Engineer: The target is a DUF4476 domain-containing protein: MKKFSILILLMLCPLASFAKGPNCYSWPMNMTLAWMKNENIVDIRKLDESKTKITQLVSEEIKKGVYTQIYNFVFYDTHGNSYQVITKSQASYEECSISDVNKYLISKSQVH

The starting nanobody, numbered sequentially, is: EVQLVESGGGVVQPGGSLRLSCAASGFTSRFGQRYWYRQAAGIERELIASIDGSGSAWYVDSVKGRFTISRDNSENTMYLQMNSLRAEDTGLYYCAKFDPLSLPPFATSAREGLVWGQGTLVTVSS

Structure prediction before any mutation:
């Protein structure tokens, strides 16, 4: 019966990778920038914004409307140095800053 | 310092449209998320839309399909196109941007690093 084939096709259509939860990457990014400024890791005014790489690694709903999100950020300054930071935070559709942001400097690479 | 200025508010009939603008001046990061908030009488200021540096947008359910946020990074300007306006959309509309340079070391909330415009009034009435 063709309905079985249609059902399989419909089940496969939702396989597109979807980012779950709010579009709140800017909270952990901005807290990381503030943290790097406050820890004197880099002069954030010298970062080349056009080169920043943002990857959402995890976005998982842990209770109604609240998501745990893990991001990988790679920042580049105008001298070619790079800074890779992993963050973990919680967000909701109504508030991006519902938790503190755990920040882990993974690598710092200098160009000579 | 970053400064934000809204414009485009006004009086419009139900079903009408308005386009709000938010111009940023001073040093500002182009990759930070930008926000539109609104405040109606008797209601706390509410986040209604946001847009990130890649152009990805988020909307609260009450404005989805009617409002469109966009940004022009070459002019440091953000927009909110508001269509099919309703009486409940009446309020003071603020643009906001987080500025990491403005966040003090011991801040307990992202709101301490937000830079706000002065607001532009939108009135939807016949």
């Amino acid at each position: 019966m063709k309905k079985f084939s249609i059902l399989i096709l419909l089940m496969l259509c939702p396989l597109a990778s979807f980012a779950k939860g709010p579009n709140c990457y800017s909270w952990p990014m901005n807290m990381t920038l503030a943290w790097m400024k406050n820890e004197n890791i880099v002069d954030i005014r010298k970062l080349d914004e056009s080169k920043t790489k943002i990857t959402q690694l995890v976005s998982e709903e842990i209770k109604k409307g609240v998501y745990t999100q893990i991001y990988n950020f790679v920042f580049y300054d105008t001298h070619g140095n790079s800074y890779q930071v992993i963050t973990k935070s919680q967000a909701s559709y109504e508030e991006c800053s519902i938790s503190d942001v755990n920040k882990y400097l993974i690598s710092k690479s200098q160009v000579h | 310092e970053v400064q934000l200025v809204e414009s485009g508010g006004g009086v419009v009939q139900p079903g009408g449209s308005l386009r709000l603008s938010c111009a940023a001046s001073g040093f500002t990061s182009r990759f930070g998320q930008r926000y539109w908030y609104r405040q109606a009488a008797g209601i706390e200021r509410e986040l209604i839309a946001s847009i990130d540096g890649s152009g990805s947008a988020w909307y609260v359910d009450s404005v989805k399909g009617r409002f469109t946020i966009s940004r022009d990074n070459s002019e440091n300007t953000m927009y909110l196109q508001m269509n099919s306006l309703r009486a409940e959309d009446t309020g003071l509309y603020y643009c906001a941007k987080f500025d990491p340079l403005s966040l003090p070391p011991f801040a307990t909330s992202a709101r301490e690093g937000l830079v706000w415009g002065q607001g532009t009034l939108v009135t939807v009435s016949s």

Analyst: All structures and binding effects here are computed predictions, not experimental findings.

Engineer: The first round mutates binder tryptophan 58 to leucine, in CDR2. The tryptophan only grazes target Tyr93.

Analyst: The predicted effect is positive, making this the reference that later mutations build on. Leu58 packs against target Tyr93, Glu94, Glu95 and Cys96. The smaller side chain probably fits this loop better.

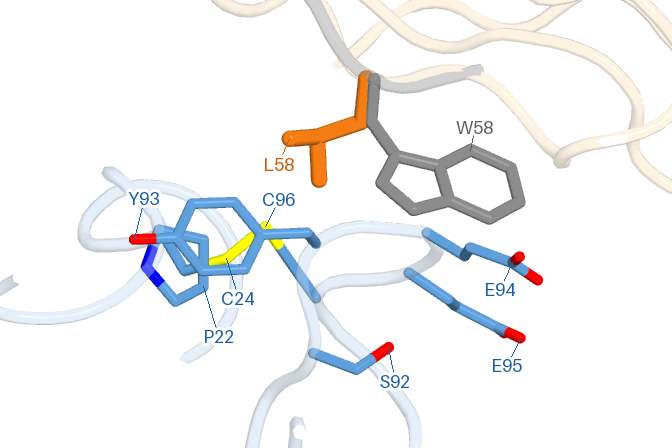
Tryptophan 58 (gray) to leucine (orange), with target residues including Tyr93 to Cys96 in blue. Only one of the repeated predictions is pictured each time, with dashes for its possible hydrogen bonds; the text counts only contacts that most of the models share.

Engineer: Next come phenylalanine 31 to asparagine and proline 105 to serine. Phe31 touches target Tyr25, Met29 and Glu49; Pro105 touches target Asn38.

Analyst: The pair is superior by the score and is kept. Asn31 hydrogen-bonds to target Glu49 and Ser26, while Ser105 retains the Asn38 contact. The polar bonds may help, but neither mutation is isolated.

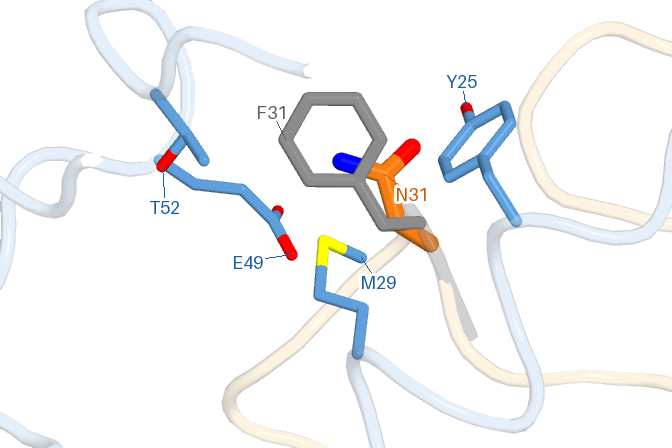
Phenylalanine 31 to asparagine, beside target Tyr25, Met29 and Glu49.

Engineer: What about arginine 30 to lysine, serine 56 to leucine and phenylalanine 98 to tryptophan? On the target, Arg30 contacts Glu49, Ser56 contacts Asn23, and Phe98 covers Trp27, Asn30, Met31 and Ala34.

Analyst: The predicted effect is strongly negative. The binder shifts and Trp98 misses Ala34. Its larger ring may crowd the helix, though the other mutations could contribute.

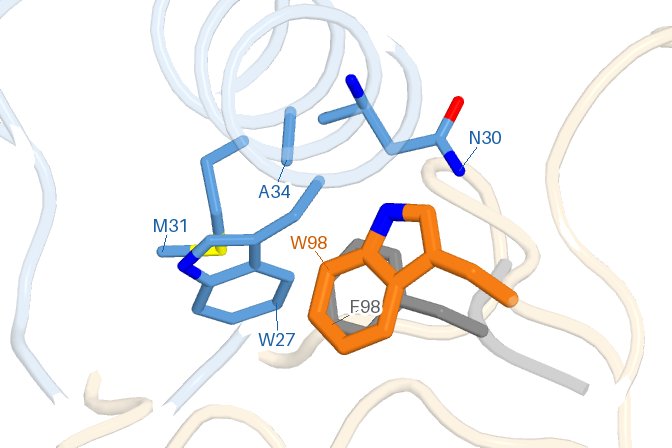
Phenylalanine 98 to tryptophan, with target Trp27, Asn30, Met31 and Ala34.

Engineer: And arginine 30 to threonine with glutamine 33 to asparagine, in CDR1? Arg30 has a backbone hydrogen bond with target Glu49; Gln33 meets target Ser26 and Asn30.

Analyst: That is inferior by the score. Both replacements hardly reach the target, perhaps because they are shorter.

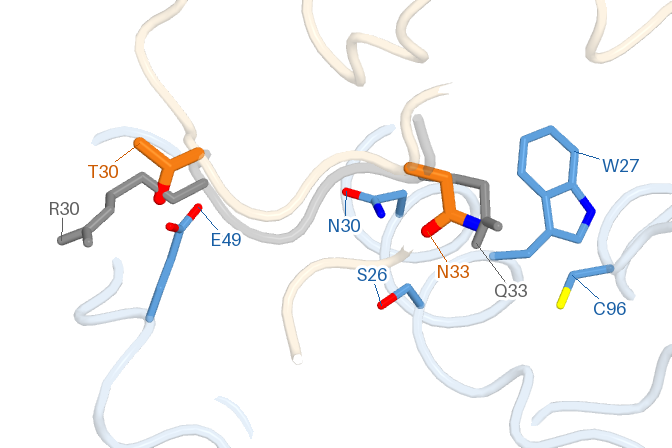
Glutamine 33 to asparagine and arginine 30 to threonine, near target Ser26, Asn30 and Glu49.

Engineer: How does threonine 108 to serine fare? This CDR3 residue has no stable target contact.

Analyst: The predicted effect is neutral, so the reference stands. Serine finds no partner either.

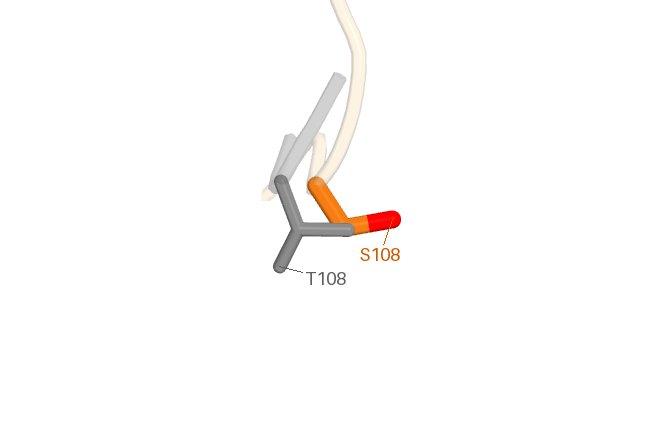
Threonine 108 to serine, with no target residue nearby.

Engineer: Now take phenylalanine 98 to lysine and serine 105 to phenylalanine. Both sit on the target helix, around Met31 and Asn38 respectively.

Analyst: The variant is far inferior by the score, and no reliable binding arrangement emerges. Burying a charge against a largely nonpolar patch could be responsible, as could bulk at 105.

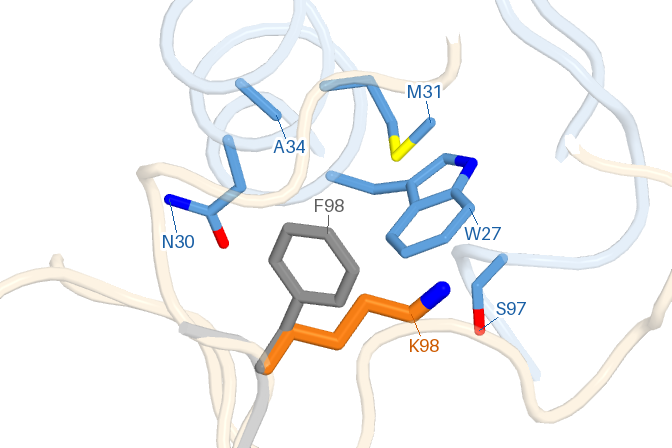
Phenylalanine 98 to lysine, overlaid on the earlier pose near target Trp27 and Met31.

Engineer: What of glutamine 33 to aspartate and serine 56 to asparagine? Gln33 contacts target Ser26 and Asn30, and Ser56 target Asn23.

Analyst: The predicted effect is positive, and both enter the reference. Asp33 hydrogen-bonds to Ser26, while Asn56 stays against Asn23. Aspartate is as short as the earlier asparagine, so its stronger hydrogen-bond acceptance may matter more than length, though neither appears alone.

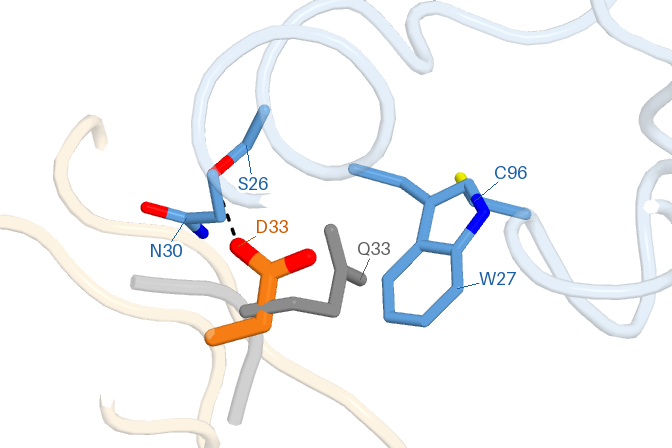
Glutamine 33 to aspartate, beside target Ser26 and Asn30.

Engineer: Next is proline 100 to isoleucine, in CDR3. Proline lies against target Asn30, Leu33 and Ala34, with a backbone hydrogen bond to Lys37.

Analyst: Here the predicted effect is negative. Ile100 keeps the packing but drops that bond, and binder Phe98 loses target Trp27 and Met31. The two side chains may compete for room.

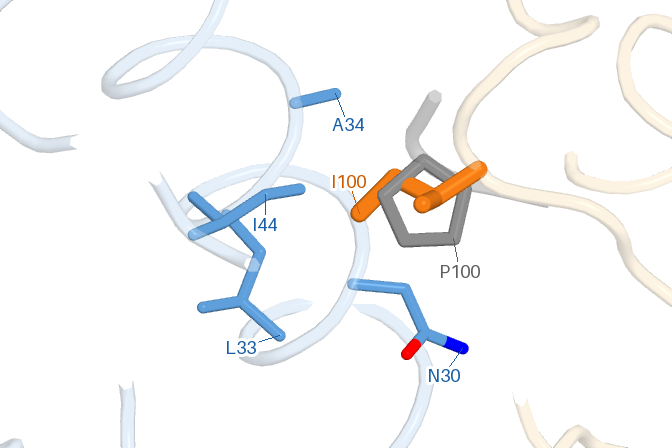
Proline 100 to isoleucine, with target Asn30, Leu33 and Ala34.

Engineer: Threonine 108 to serine returns on the current reference, where threonine still lacks a steady partner.

Analyst: It is about level by the score and is not kept. Serine again makes no lasting contact.

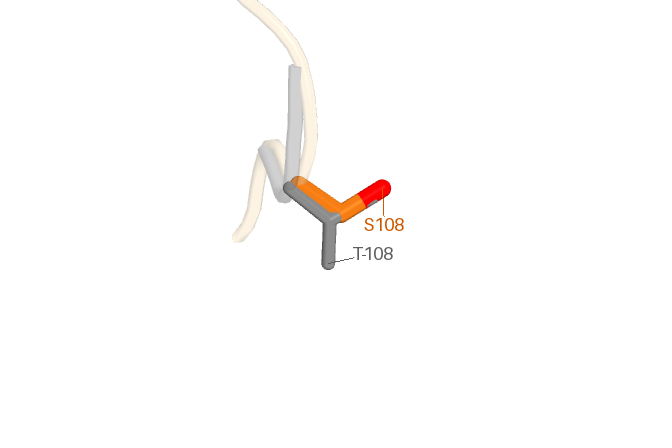
Threonine 108 to serine, with no target residue in range.

Engineer: And asparagine 31 to leucine with serine 105 to proline? Asn31 touches target Met29 and bonds to Glu49; Ser105 touches target Asn38.

Analyst: The predicted effect is neutral, leaving the reference unchanged. Leu31 only packs against Glu49, and Pro105 keeps Asn38. The hydrogen bond from position 31 therefore looks dispensable.

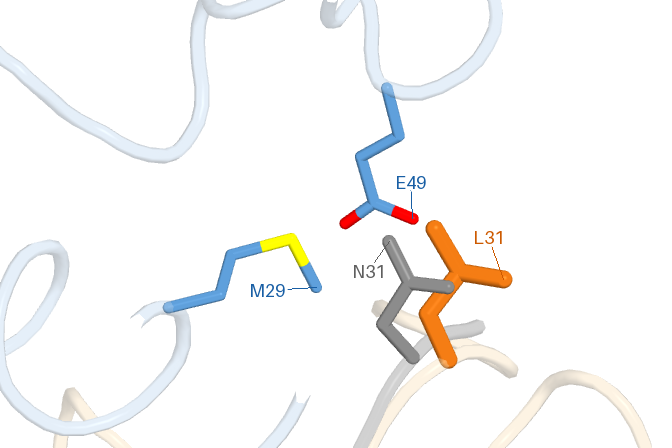
Asparagine 31 to leucine, beside target Met29 and Glu49.

Engineer: What does phenylalanine 98 to leucine do? The ring spans target Trp27, Asn30, Met31 and Ala34.

Analyst: By the score it roughly ties, so phenylalanine stays. Leu98 reaches only Asn30, but binder Leu103 picks up target Trp27, Asn30 and Met31, plausibly compensating.

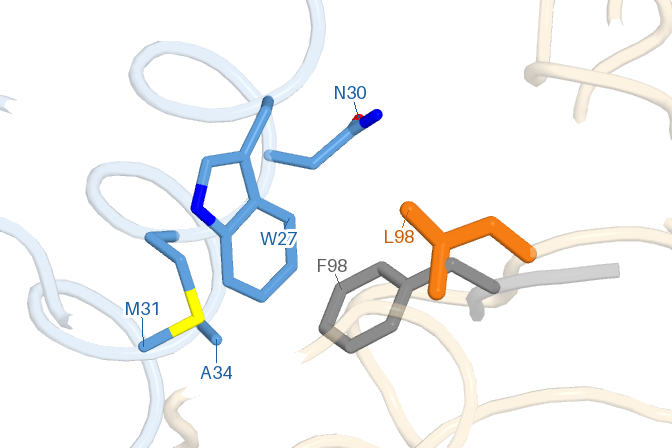
Phenylalanine 98 to leucine, with target Trp27, Asn30, Met31 and Ala34.

Engineer: This round pairs glycine 32 to serine with phenylalanine 98 to proline. Gly32 brushes target Asn30, and Phe98 holds the same helical patch.

Analyst: The predicted effect is strongly negative, with no dependable placement of the binder. Either adding proline or removing glycine could distort a loop's backbone.

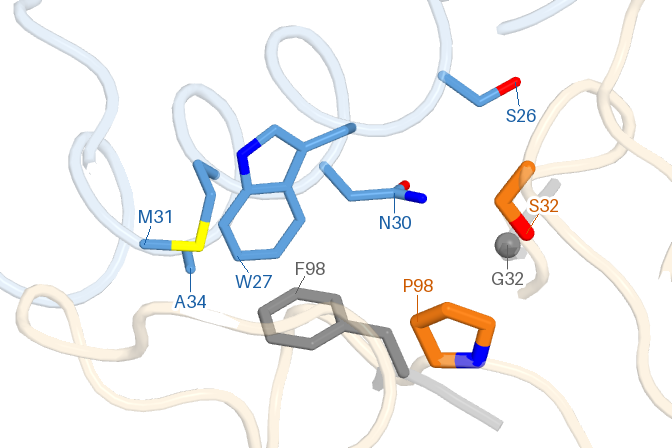
Phenylalanine 98 to proline and glycine 32 to serine, near target Trp27 and Asn30.

Engineer: Suppose asparagine 31 to leucine, phenylalanine 98 to leucine and proline 100 to isoleucine come together. Asn31 contacts target Met29 and Glu49; the others line the target helix between Trp27 and Lys37.

Analyst: The combination is superior by the score and becomes the reference, although none of these improved its earlier round. Leu31 meets target Glu49, Leu98 meets Asn30, and Ile100 covers Asn30, Leu33 and Ala34. Binder Leu103 gains target Met31, and binder Ser105 hydrogen-bonds to target Asn38 and Lys103. A smaller residue at 98 may make room for isoleucine and let CDR3 resettle.

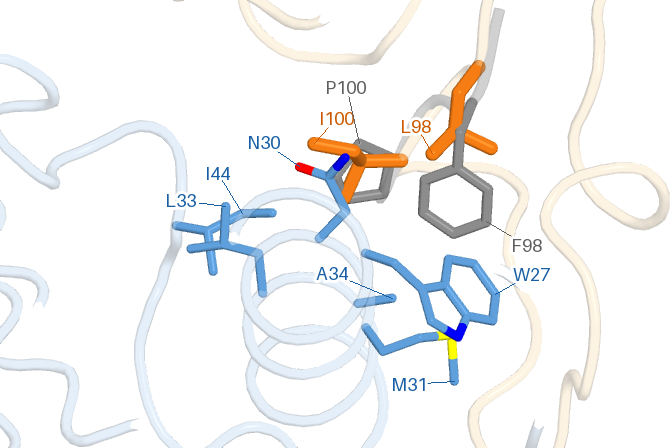
Proline 100 to isoleucine and phenylalanine 98 to leucine, with target Asn30, Leu33 and Ala34.

Engineer: How about asparagine 56 to serine, leucine 103 to asparagine and threonine 108 to tryptophan? On the target, Asn56 skims Asn23 and Tyr25, Leu103 contacts Met31, Ala34 and Asn38, and Thr108 now touches Asp100.

Analyst: That is far inferior by the score, and the complex cannot be modelled confidently. Losing leucine's hydrophobic packing is a plausible cause, but is not isolated.

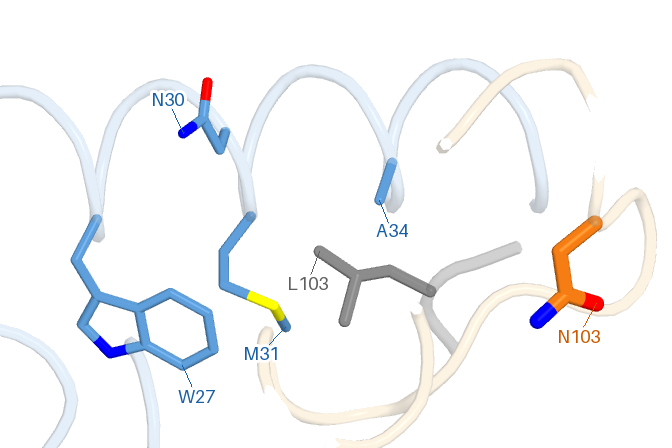
Leucine 103 to asparagine, overlaid on the earlier pose near target Met31 and Ala34.

Engineer: And leucine 98 to proline with serine 105 to proline? Leu98 touches target Asn30; Ser105 bonds to target Asn38 and Lys103.

Analyst: A large negative effect is predicted. Pro98 scarcely reaches Asn30, and binder positions 103 and 105 both lose hydrogen bonds to Asn38. Proline at 105 is tolerated earlier, which points tentatively to position 98.

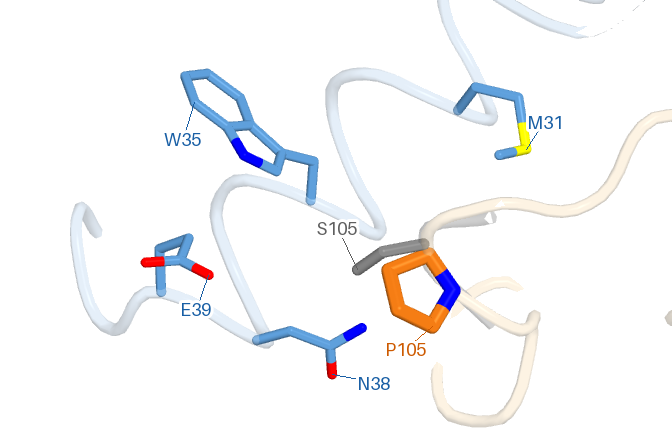
Serine 105 to proline, near target Trp35 and Asn38.

Engineer: What about asparagine 56 to phenylalanine and threonine 108 to tryptophan? Asn56 lightly touches target Asn23 and Tyr25, and Thr108 rests on target Asp100.

Analyst: The pair is inferior by the score. Phe56 packs against Asn23 and Trp108 against target Ser99 and Asp100, but binder Ser54 loses target Tyr25 and binder Leu58 loses target Cys96. The added bulk may gain contacts at the expense of CDR2's fit.

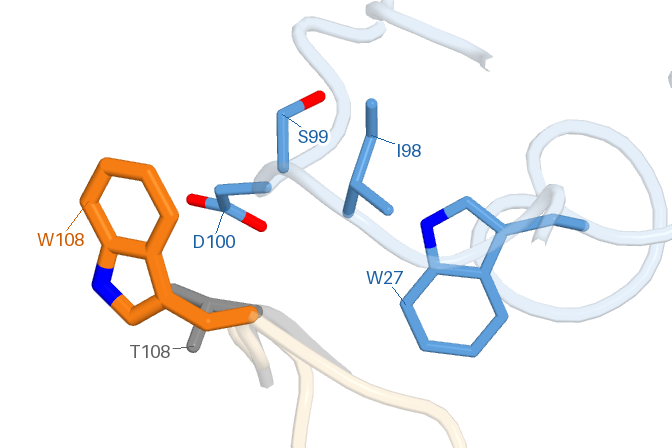
Threonine 108 to tryptophan, beside target Ser99 and Asp100.

Engineer: Which design is best overall?

Analyst: The one carrying Leu31, Asp33, Asn56, Leu58, Leu98, Ile100 and Ser105. It is far superior to the start by the score, with a confidently predicted interface: EVQLVESGGGVVQPGGSLRLSCAASGFTSRLGDRYWYRQAAGIERELIASIDGSGNALYVDSVKGRFTISRDNSENTMYLQMNSLRAEDTGLYYCAKLDILSLPSFATSAREGLVWGQGTLVTVSS

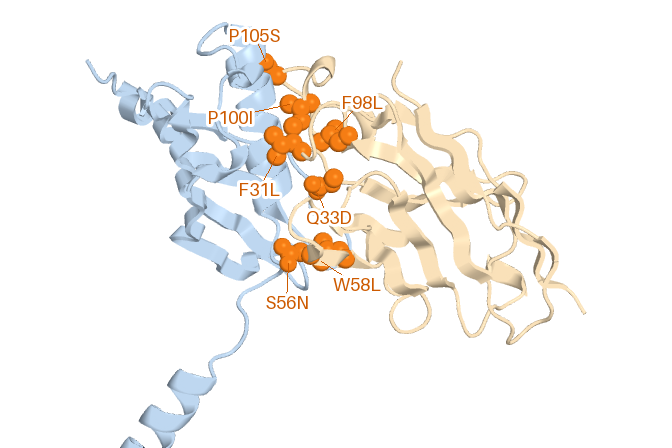
The final complex, with the target pale blue, the binder pale orange and mutated side chains as orange spheres.

Engineer: What does this target want from a binder?

Analyst: The predictions favor aliphatic side chains at binder positions 98, 100 and 103, chosen together, along the target helix from Asn30 to Ala34. They also favor leucine at 58 against the target loop from Tyr93 to Cys96. Small polar binder residues supply hydrogen bonds: Ser29 to target Glu49, Asp33 to Ser26, Ser54 to Tyr25 and Ser105 to Asn38. Binder position 31 accepts asparagine or leucine.

They disfavor designs with proline, lysine or tryptophan at 98, asparagine at 103, or large aromatics at 56 and 108, though each of those warnings comes from combined mutations.